Client: The target is an MmcQ/YjbR family DNA-binding protein, possibly just one domain of it. The two sequences come first.
Target sequence: MATWDDVRRIAAALPEVTEHASYDGRPVWRVKDKAFAWDRPLRQADLAALGRTAPDGPVLAARVPDLGAKEALLADDPTVYFTTPHFDGFPAVLVRLDGVTTDDLQELLTEAWLCRAPKRLANQYEADH
Starting binder, 94 residues: QSEQFRSVDAEFADLREDMAEAGASGGLRRQLRALRREFDAAAAAILGDPGSTPRQVSALAYLTKRRLRRLLRELMRSTGYTRAQRRRRRRRRR

Computed backbone of the complex, before any changes:
Amino acid sequence: MATWDDVRRIAAALPEVTEHASYDGRPVWRVKDKAFAWDRPLRQADLAALGRTAPDGPVLAARVPDLGAKEALLADDPTVYFTTPHFDGFPAVLVRLDGVTTDDLQELLTEAWLCRAPKRLANQYEADH
Amino acid sequence: QSEQFRSVDAEFADLREDMAEAGASGGLRRQLRALRREFDAAAAAILGDPGSTPRQVSALAYLTKRRLRRLLRELMRSTGYTRAQRRRRRRRRR
Repeated sequence: MATWDDVRRIAAALPEVTEHASYDGRPVWRVKDKAFAWDRPLRQADLAALGRTAPDGPVLAARVPDLGAKEALLADDPTVYFTTPHFDGFPAVLVRLDGVTTDDLQELLTEAWLCRAPKRLANQYEADH
Repeated sequence: QSEQFRSVDAEFADLREDMAEAGASGGLRRQLRALRREFDAAAAAILGDPGSTPRQVSALAYLTKRRLRRLLRELMRSTGYTRAQRRRRRRRRR
């Protein structure tokens, strides 16, 4: 069961990551000023669209490499990963934070970082790992 | 074949070397071969279908890489093979 402390710990271990406050004061994690993950609670439009399926717990948003990756995650782990109409066509998934394992969270955040990091930095990371 | 599928091929080769280095069980080796066959069949179906999309290519590539990483975690758990050992193996090839 993952927590915001797990998110902070994993993100801080990735190269060149900084934590920022969004316009709403909630944390955003960036690599070289590109956001790759953020605290994203559901809004009224999201709740209306999801209805009974709307999760109650903390929601993490994370970038994915492309819409195919998004499709694969949503299909493979639908109890953990979800989306809303607001995110249609945008390469990000929403994560039920209290439903994701720390192993899966680490993989997700690392992949989110990789797809947003400058290519030289991402290439160095993959060479070292 | 697409660059994404070639990237998947590279990850299959890399995990096969990891399994050799770590002394993977026969069960794990069979799982890798099964995943290889499943990927090859799905990739061939996409490449042979003129209606296939870049999204389908990305989805298959991403899913297969995800499954390969799960096998790597199981290899590490079952044999004690570490990421440091993996890094040393990968650097010997360079």
How does this design sit on the target?

Consultant: Mostly through the binder's helix 3, on an acidic stretch of the target with a greasy patch in it. Y62 covers the target's P65, A69, A72 and L73, R55 lies against L67, A59 rests on G68, and S58 hydrogen-bonds to D66. L63 touches D76. Then come the charges: R66, R67, R69, R70 and R73 form salt bridges with the target's D76, D77, D104, E107 and E111. From helix 4, the R90 side chain hydrogen-bonds to the backbone of the target's H129. All of this, structures and binding effects alike, is computed; no laboratory measurement stands behind it, and whether any of these designs really binds is unknown.

Client: Take R55→Y + R67→P first. Both are on helix 3.

Consultant: In the parent, R55 lies against the target's L67 and R67 pairs with D76. This mutant is expected to hurt binding badly. Y55 actually touches more of the target, reaching L67, G68 and E71, but P67 touches nothing, and the salt bridges from R66 to D76 and R69 to E107 disappear. Proline fits poorly inside a helix, so it is the likelier culprit, though the pair can't be separated. The parent stays.

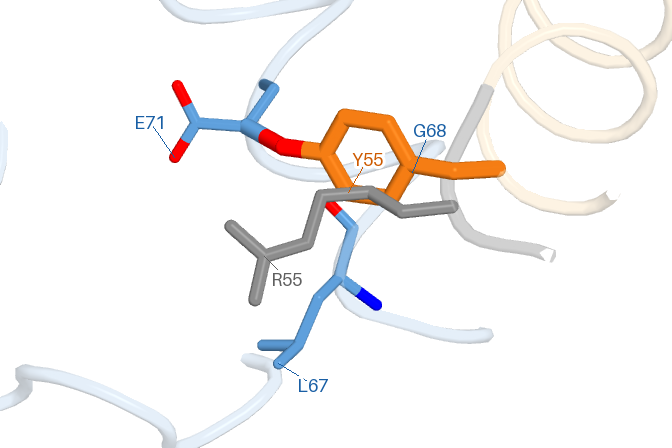
Close-up of R55→Y beside the target's L67, G68 and E71, with the old side chain gray, the new one orange and the target blue. Only one of the repeated predictions is pictured each time, with dashes for its possible hydrogen bonds; only those that persist from model to model count as bonds in the text.

Client: What about R66→W + R67→E?

Consultant: R66 lies on the target's L73 and pairs with D76 and D77; R67 also pairs with D76. The predicted effect is negative, and the parent is kept. W66 spreads over L73, D104, E107 and L108, while E67 has no lasting contact. Losing two positive charges and adding a negative one near target acids probably costs more than the new aromatic contact returns, but the two substitutions aren't tested apart.

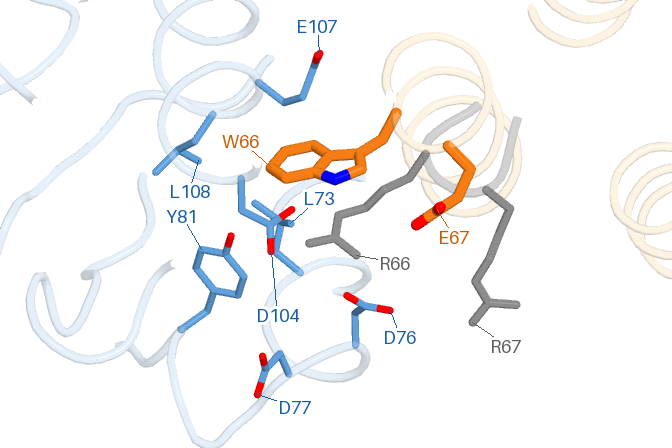
Close-up of R66→W + R67→E near the target's L73, D76, D77, Y81, D104, E107 and L108.

Client: And R55→V + L63→A, again on helix 3?

Consultant: Here the old side chains touch the target's L67 (from R55) and D76 (from L63). The mutant is predicted to boost binding. V55 still sits on L67, A63 only grazes A72, and R67 lets go of D76. A greasy valine plausibly suits a leucine better than a charged arginine does, but the gain belongs to the pair. V55 and A63 are both carried into the new parent.

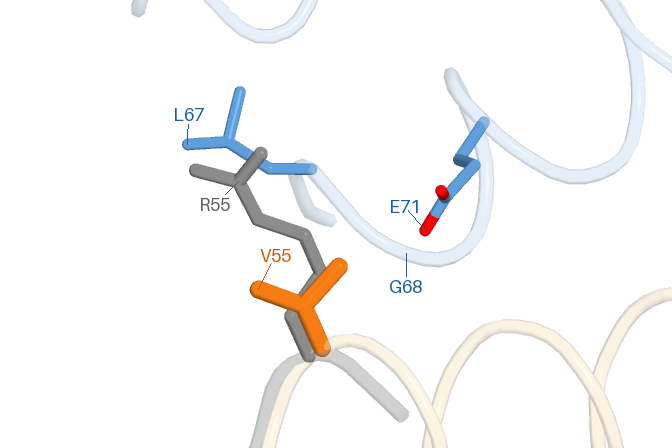
Close-up of R55→V at the target's L67, G68 and E71.

Client: With that parent, how does Q4→N + V55→H do?

Consultant: Q4, on helix 1, just brushes the target's D66, and V55 covers L67. This one is expected to hurt, so the parent is unchanged. N4 loses its slight contact; H55 remains on L67. Histidine is more polar than valine, which may make it a poorer partner for leucine, though N4 came along too.

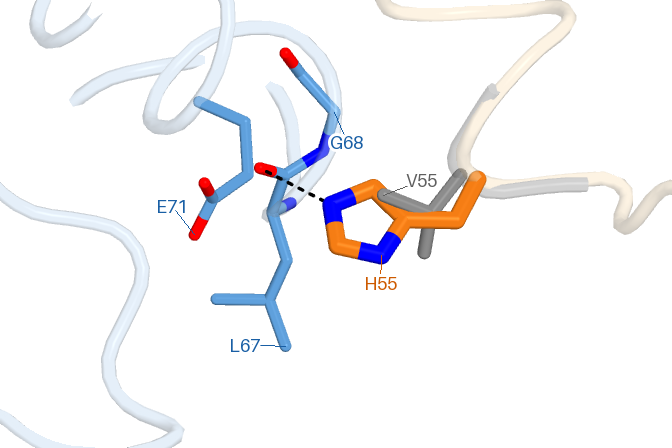
Close-up of V55→H at the target's L67, G68 and E71.

Client: A59→S is a small step. Does it matter?

Consultant: A59 rests against the target's G68. Little or no change in binding is predicted, and A59 stays in the parent. S59 keeps G68 and adds a touch on E71. Serine is nearly as small as alanine, which probably explains why it is tolerated.

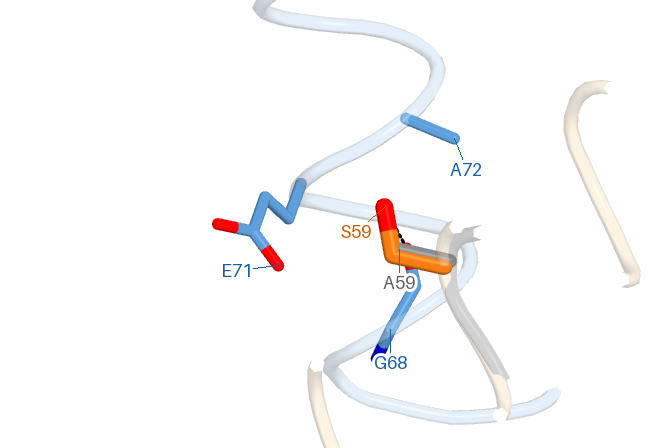
Close-up of A59→S at the target's G68, E71 and A72.

Client: Next is R83→P, on helix 4.

Consultant: R83 has only a glancing contact with the target's H129. Binding is predicted to stay about level, and the parent is kept. P83 doesn't touch the target at all, so there was probably little to lose here.

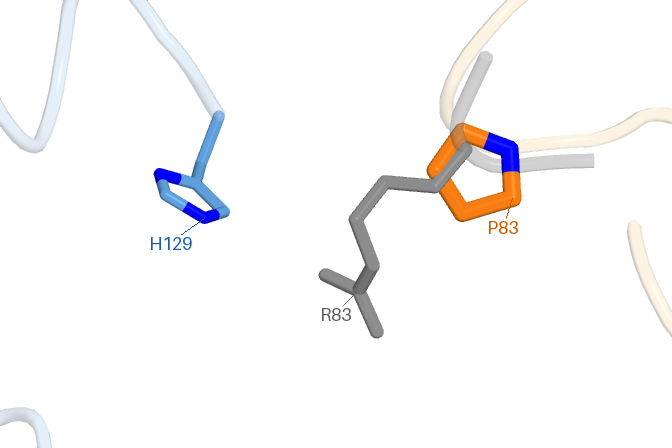
Close-up of R83→P near the target's H129.

Client: Farther along helix 4, R87→E + R90→E reverses two charges.

Consultant: R87 lies against the target's D128, and R90 has light contact with E126 and H129. The mutant is predicted to diminish binding, and the parent stands. Neither glutamate holds on to the target. Negative side chains facing the target's E126 and D128 would be expected to repel, though which position matters more remains open.

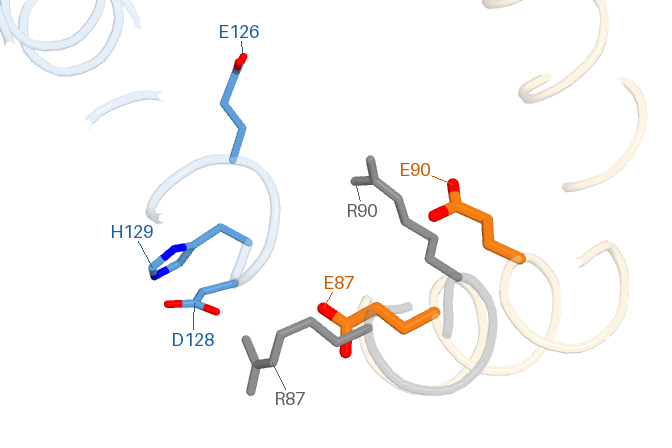
Close-up of R87→E + R90→E near the target's E126, D128 and H129.

Client: R33→E reverses a charge too, but on helix 2.

Consultant: R33 makes no contact with the target to begin with. The prediction is essentially neutral, so R33 remains. E33 makes none either, and distance from the interface is the simplest explanation.

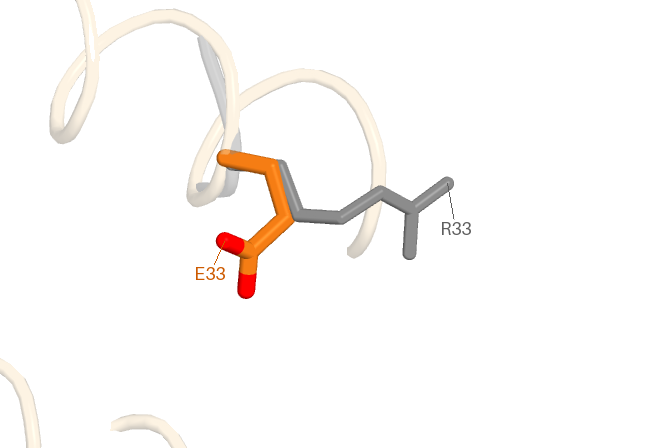
Close-up of R33→E, with no target residue close enough to be drawn.

Client: And V55→I + R90→K?

Consultant: V55 covers the target's L67; R90 lightly meets E126 and H129. No meaningful difference is expected, and the parent keeps V55 and R90. I55 holds the same place on L67, while K90 loses its light contacts. Each substitution preserves the character of the side chain, greasy for greasy and positive for positive, which fits the flat result.

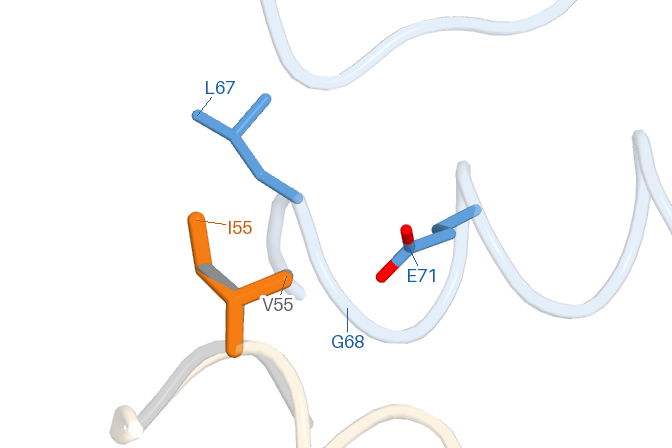
Close-up of V55→I at the target's L67, G68 and E71.

Client: R70→K swaps one positive residue for another on helix 3.

Consultant: R70 pairs with the target's D76 and D104. The predicted effect is close to nil, and R70 is retained. K70 keeps the salt bridge to D104 but drops D76, while R66 picks up D104. With the positive charge preserved, a similar prediction is unsurprising.

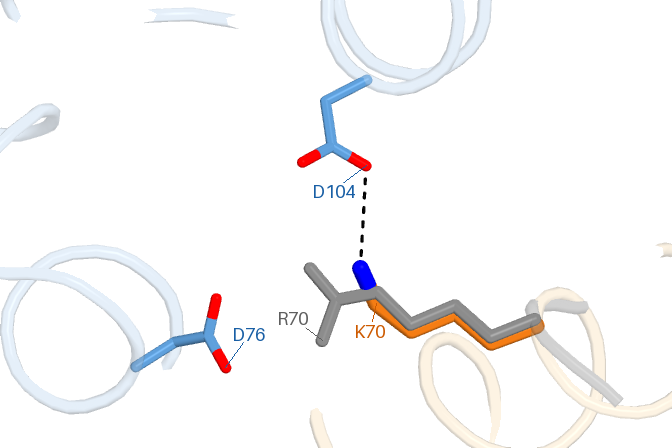
Close-up of R70→K at the target's D76 and D104.

Client: What does G48→A do, at helix 2?

Consultant: G48 is away from the target. The mutant is predicted to bind about as well as the parent, which doesn't change. A48 is equally remote, so the interface gives no reason to expect a shift.

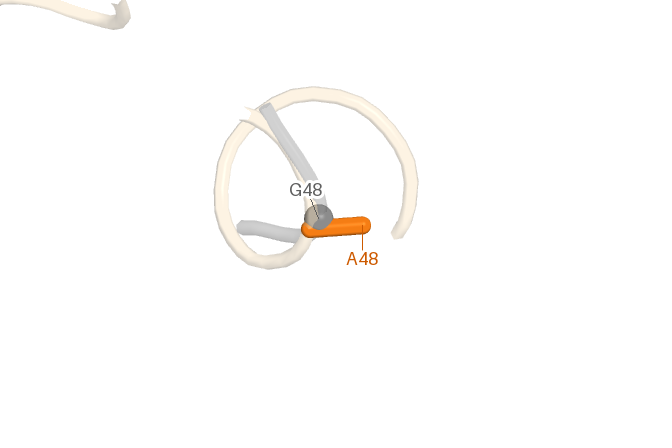
Close-up of G48→A, with no target residue close enough to be drawn.

Client: A59→V + R83→L adds greasy side chains on helices 3 and 4.

Consultant: A59 rests on the target's G68; R83 grazes H129. This is expected to hurt binding, and the parent holds. V59 reaches G68, E71 and A72, yet V55 loses L67, and L83 touches nothing. A bulkier residue at 59 may crowd its neighbor. R83→P alone was neutral, which points toward V59 without proving it.

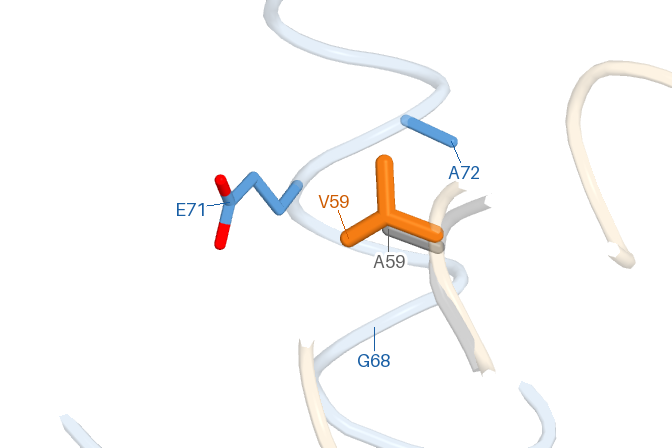
Close-up of A59→V at the target's G68, E71 and A72.

Client: R66→L then removes a charge from the middle of helix 3.

Consultant: R66 lies on the target's L73 and pairs with D76. The substitution is predicted to boost binding, on its own, so L66 joins V55 and A63 in the new parent. L66 touches L73 and D76, and S58 now reaches G68. On the debit side, R69 loses its salt bridge to E107 and R87 its contact with D128. A greasy match to L73 may outweigh those losses, but the contacts alone wouldn't have foretold it.

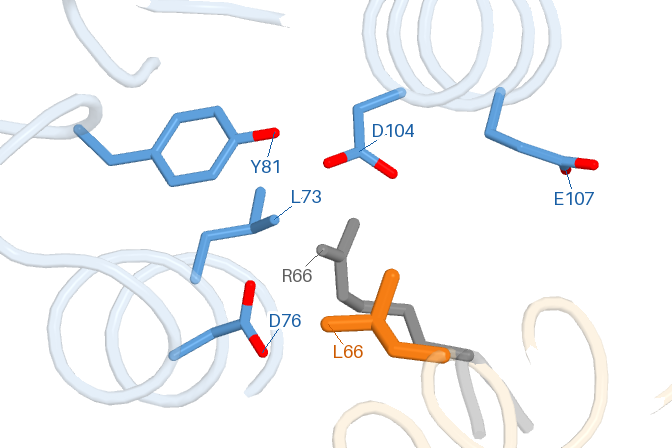
Close-up of R66→L near the target's L73, D76, Y81, D104 and E107.

Client: Suppose both positions go back to arginine: V55→R + L66→R.

Consultant: V55 sits on the target's L67, L66 on L73 and D76. The predicted effect is negative, and the parent keeps both greasy residues. R55 still touches L67, R66 regains its salt bridge to D76, and R69 regains E107, but S58 loses G68. More salt bridges don't rescue the prediction, perhaps because charged side chains suit the two leucines less well.

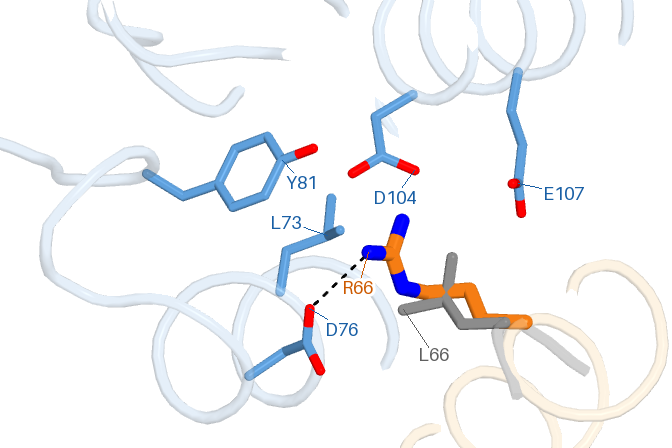
Close-up of L66→R near the target's L73, D76, Y81, D104 and E107.

Client: Q4→N + Y62→W changes the large aromatic on helix 3.

Consultant: Y62 covers the target's P65, A69, A72 and L73; Q4 only skims D66. Binding is predicted to hold steady, with the parent unchanged. W62 keeps P65 and A69 and gains E111, but gives up A72 and L73; N4 has no contact. L66 takes up A72, while S58 loses G68. One broad aromatic replacing another probably keeps the balance.

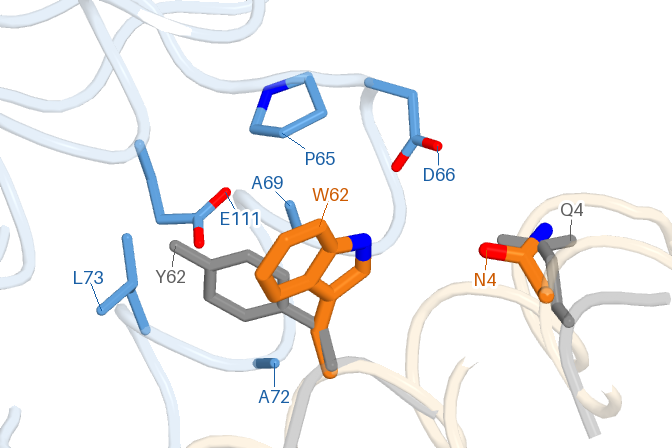
Close-up of Q4→N + Y62→W near the target's P65, D66, A69, A72, L73 and E111.

Client: If greasy residues can work on this helix, what about R73→I?

Consultant: R73 touches the target's D103 and forms salt bridges with D103, D104 and E107. This single substitution is predicted to diminish binding, and R73 stays. I73 only rests on D103. R77 and R69 pick up salt bridges to D103 and E107, apparently without making up the loss. Isoleucine can't answer this cluster of acids with a charge.

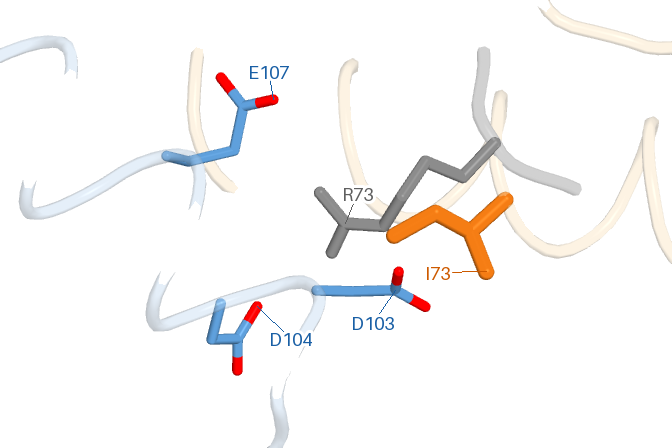
Close-up of R73→I at the target's D103, D104 and E107.

Client: Does A59→S look different now that L66 is in place?

Consultant: A59 now touches both G68 and E71 on the target. The outlook is again about even, and alanine is kept. S59 has the same two contacts, consistent with a very small change in size.

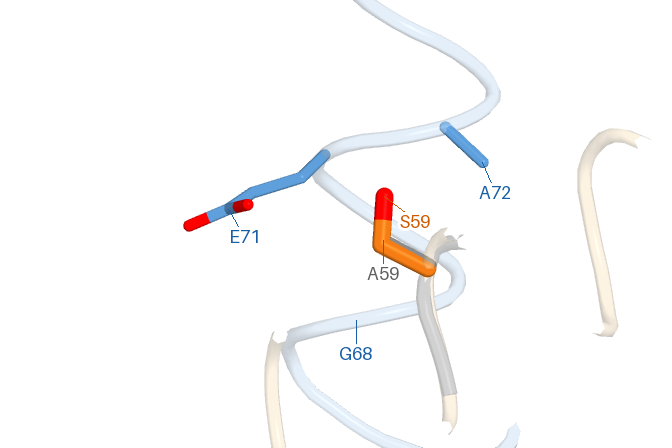
Close-up of A59→S in the later parent, at the target's G68, E71 and A72.

Client: And with a helix 1 change added, E11→D + A59→S?

Consultant: E11 has no contact with the target, and A59 has G68 and E71. Once more, no appreciable effect is predicted, and the parent stands. D11 stays clear of the target. S59 adds a hydrogen bond to E71, and R69 gains E107 and a closer contact with E111. Those extras don't show up as a predicted gain, and the contacts don't explain why.

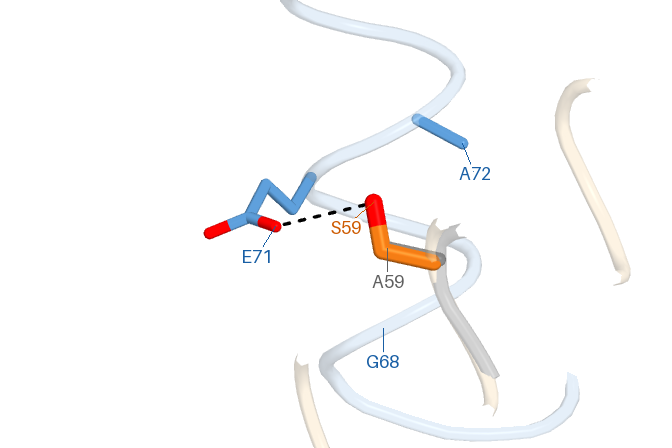
Close-up of A59→S from the mutant with E11→D, at the target's G68, E71 and A72.

Client: So which design comes out on top?

Consultant: The one carrying R55→V, L63→A and R66→L, predicted to bind far better than the starting design.
Final binder: QSEQFRSVDAEFADLREDMAEAGASGGLRRQLRALRREFDAAAAAILGDPGSTPVQVSALAYATKLRLRRLLRELMRSTGYTRAQRRRRRRRRR

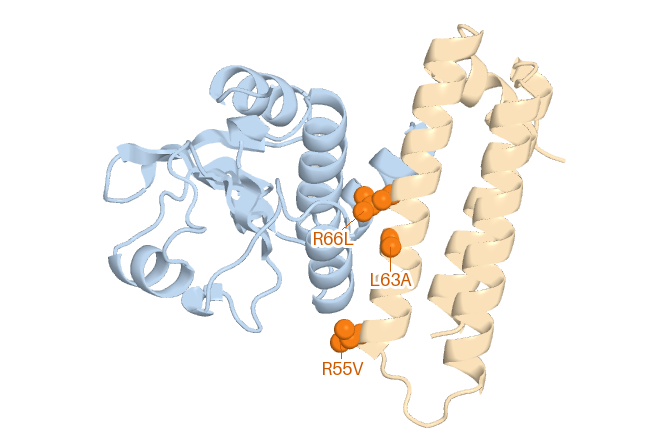
The whole final complex, target pale blue and binder pale orange, with the side chains that differ from the start as orange spheres.

Client: What does this target want from a binder?

Consultant: The predictions favor a helix that is greasy where it meets the target's leucines and positive where it meets the acids. At 55, a compact greasy residue suits L67: valine and isoleucine look alike, while histidine and arginine appear only in weaker pairs. At 66, leucine over L73 is favored over arginine; tryptophan fared poorly, but alongside R67→E. Position 62 wants a broad aromatic, tyrosine or tryptophan. Position 59 wants something small, alanine or serine, with valine suspect.

Keep arginine at 73, facing D103, D104 and E107; isoleucine alone is predicted to cost binding there. At 70, either arginine or lysine serves. R69 faces E107 and E111, and S58 meets D66 and G68, but neither was varied.

Avoid putting glutamates at 87 and 90 together, near E126 and D128, and be wary of proline at 67, although that evidence comes from a pair. Positions 33 and 48, away from the target, look tolerant of the changes tried. Above all, don't count salt bridges as a score: swapping one for a greasy contact is predicted to help at 66, while losing those at 73 is predicted to hurt.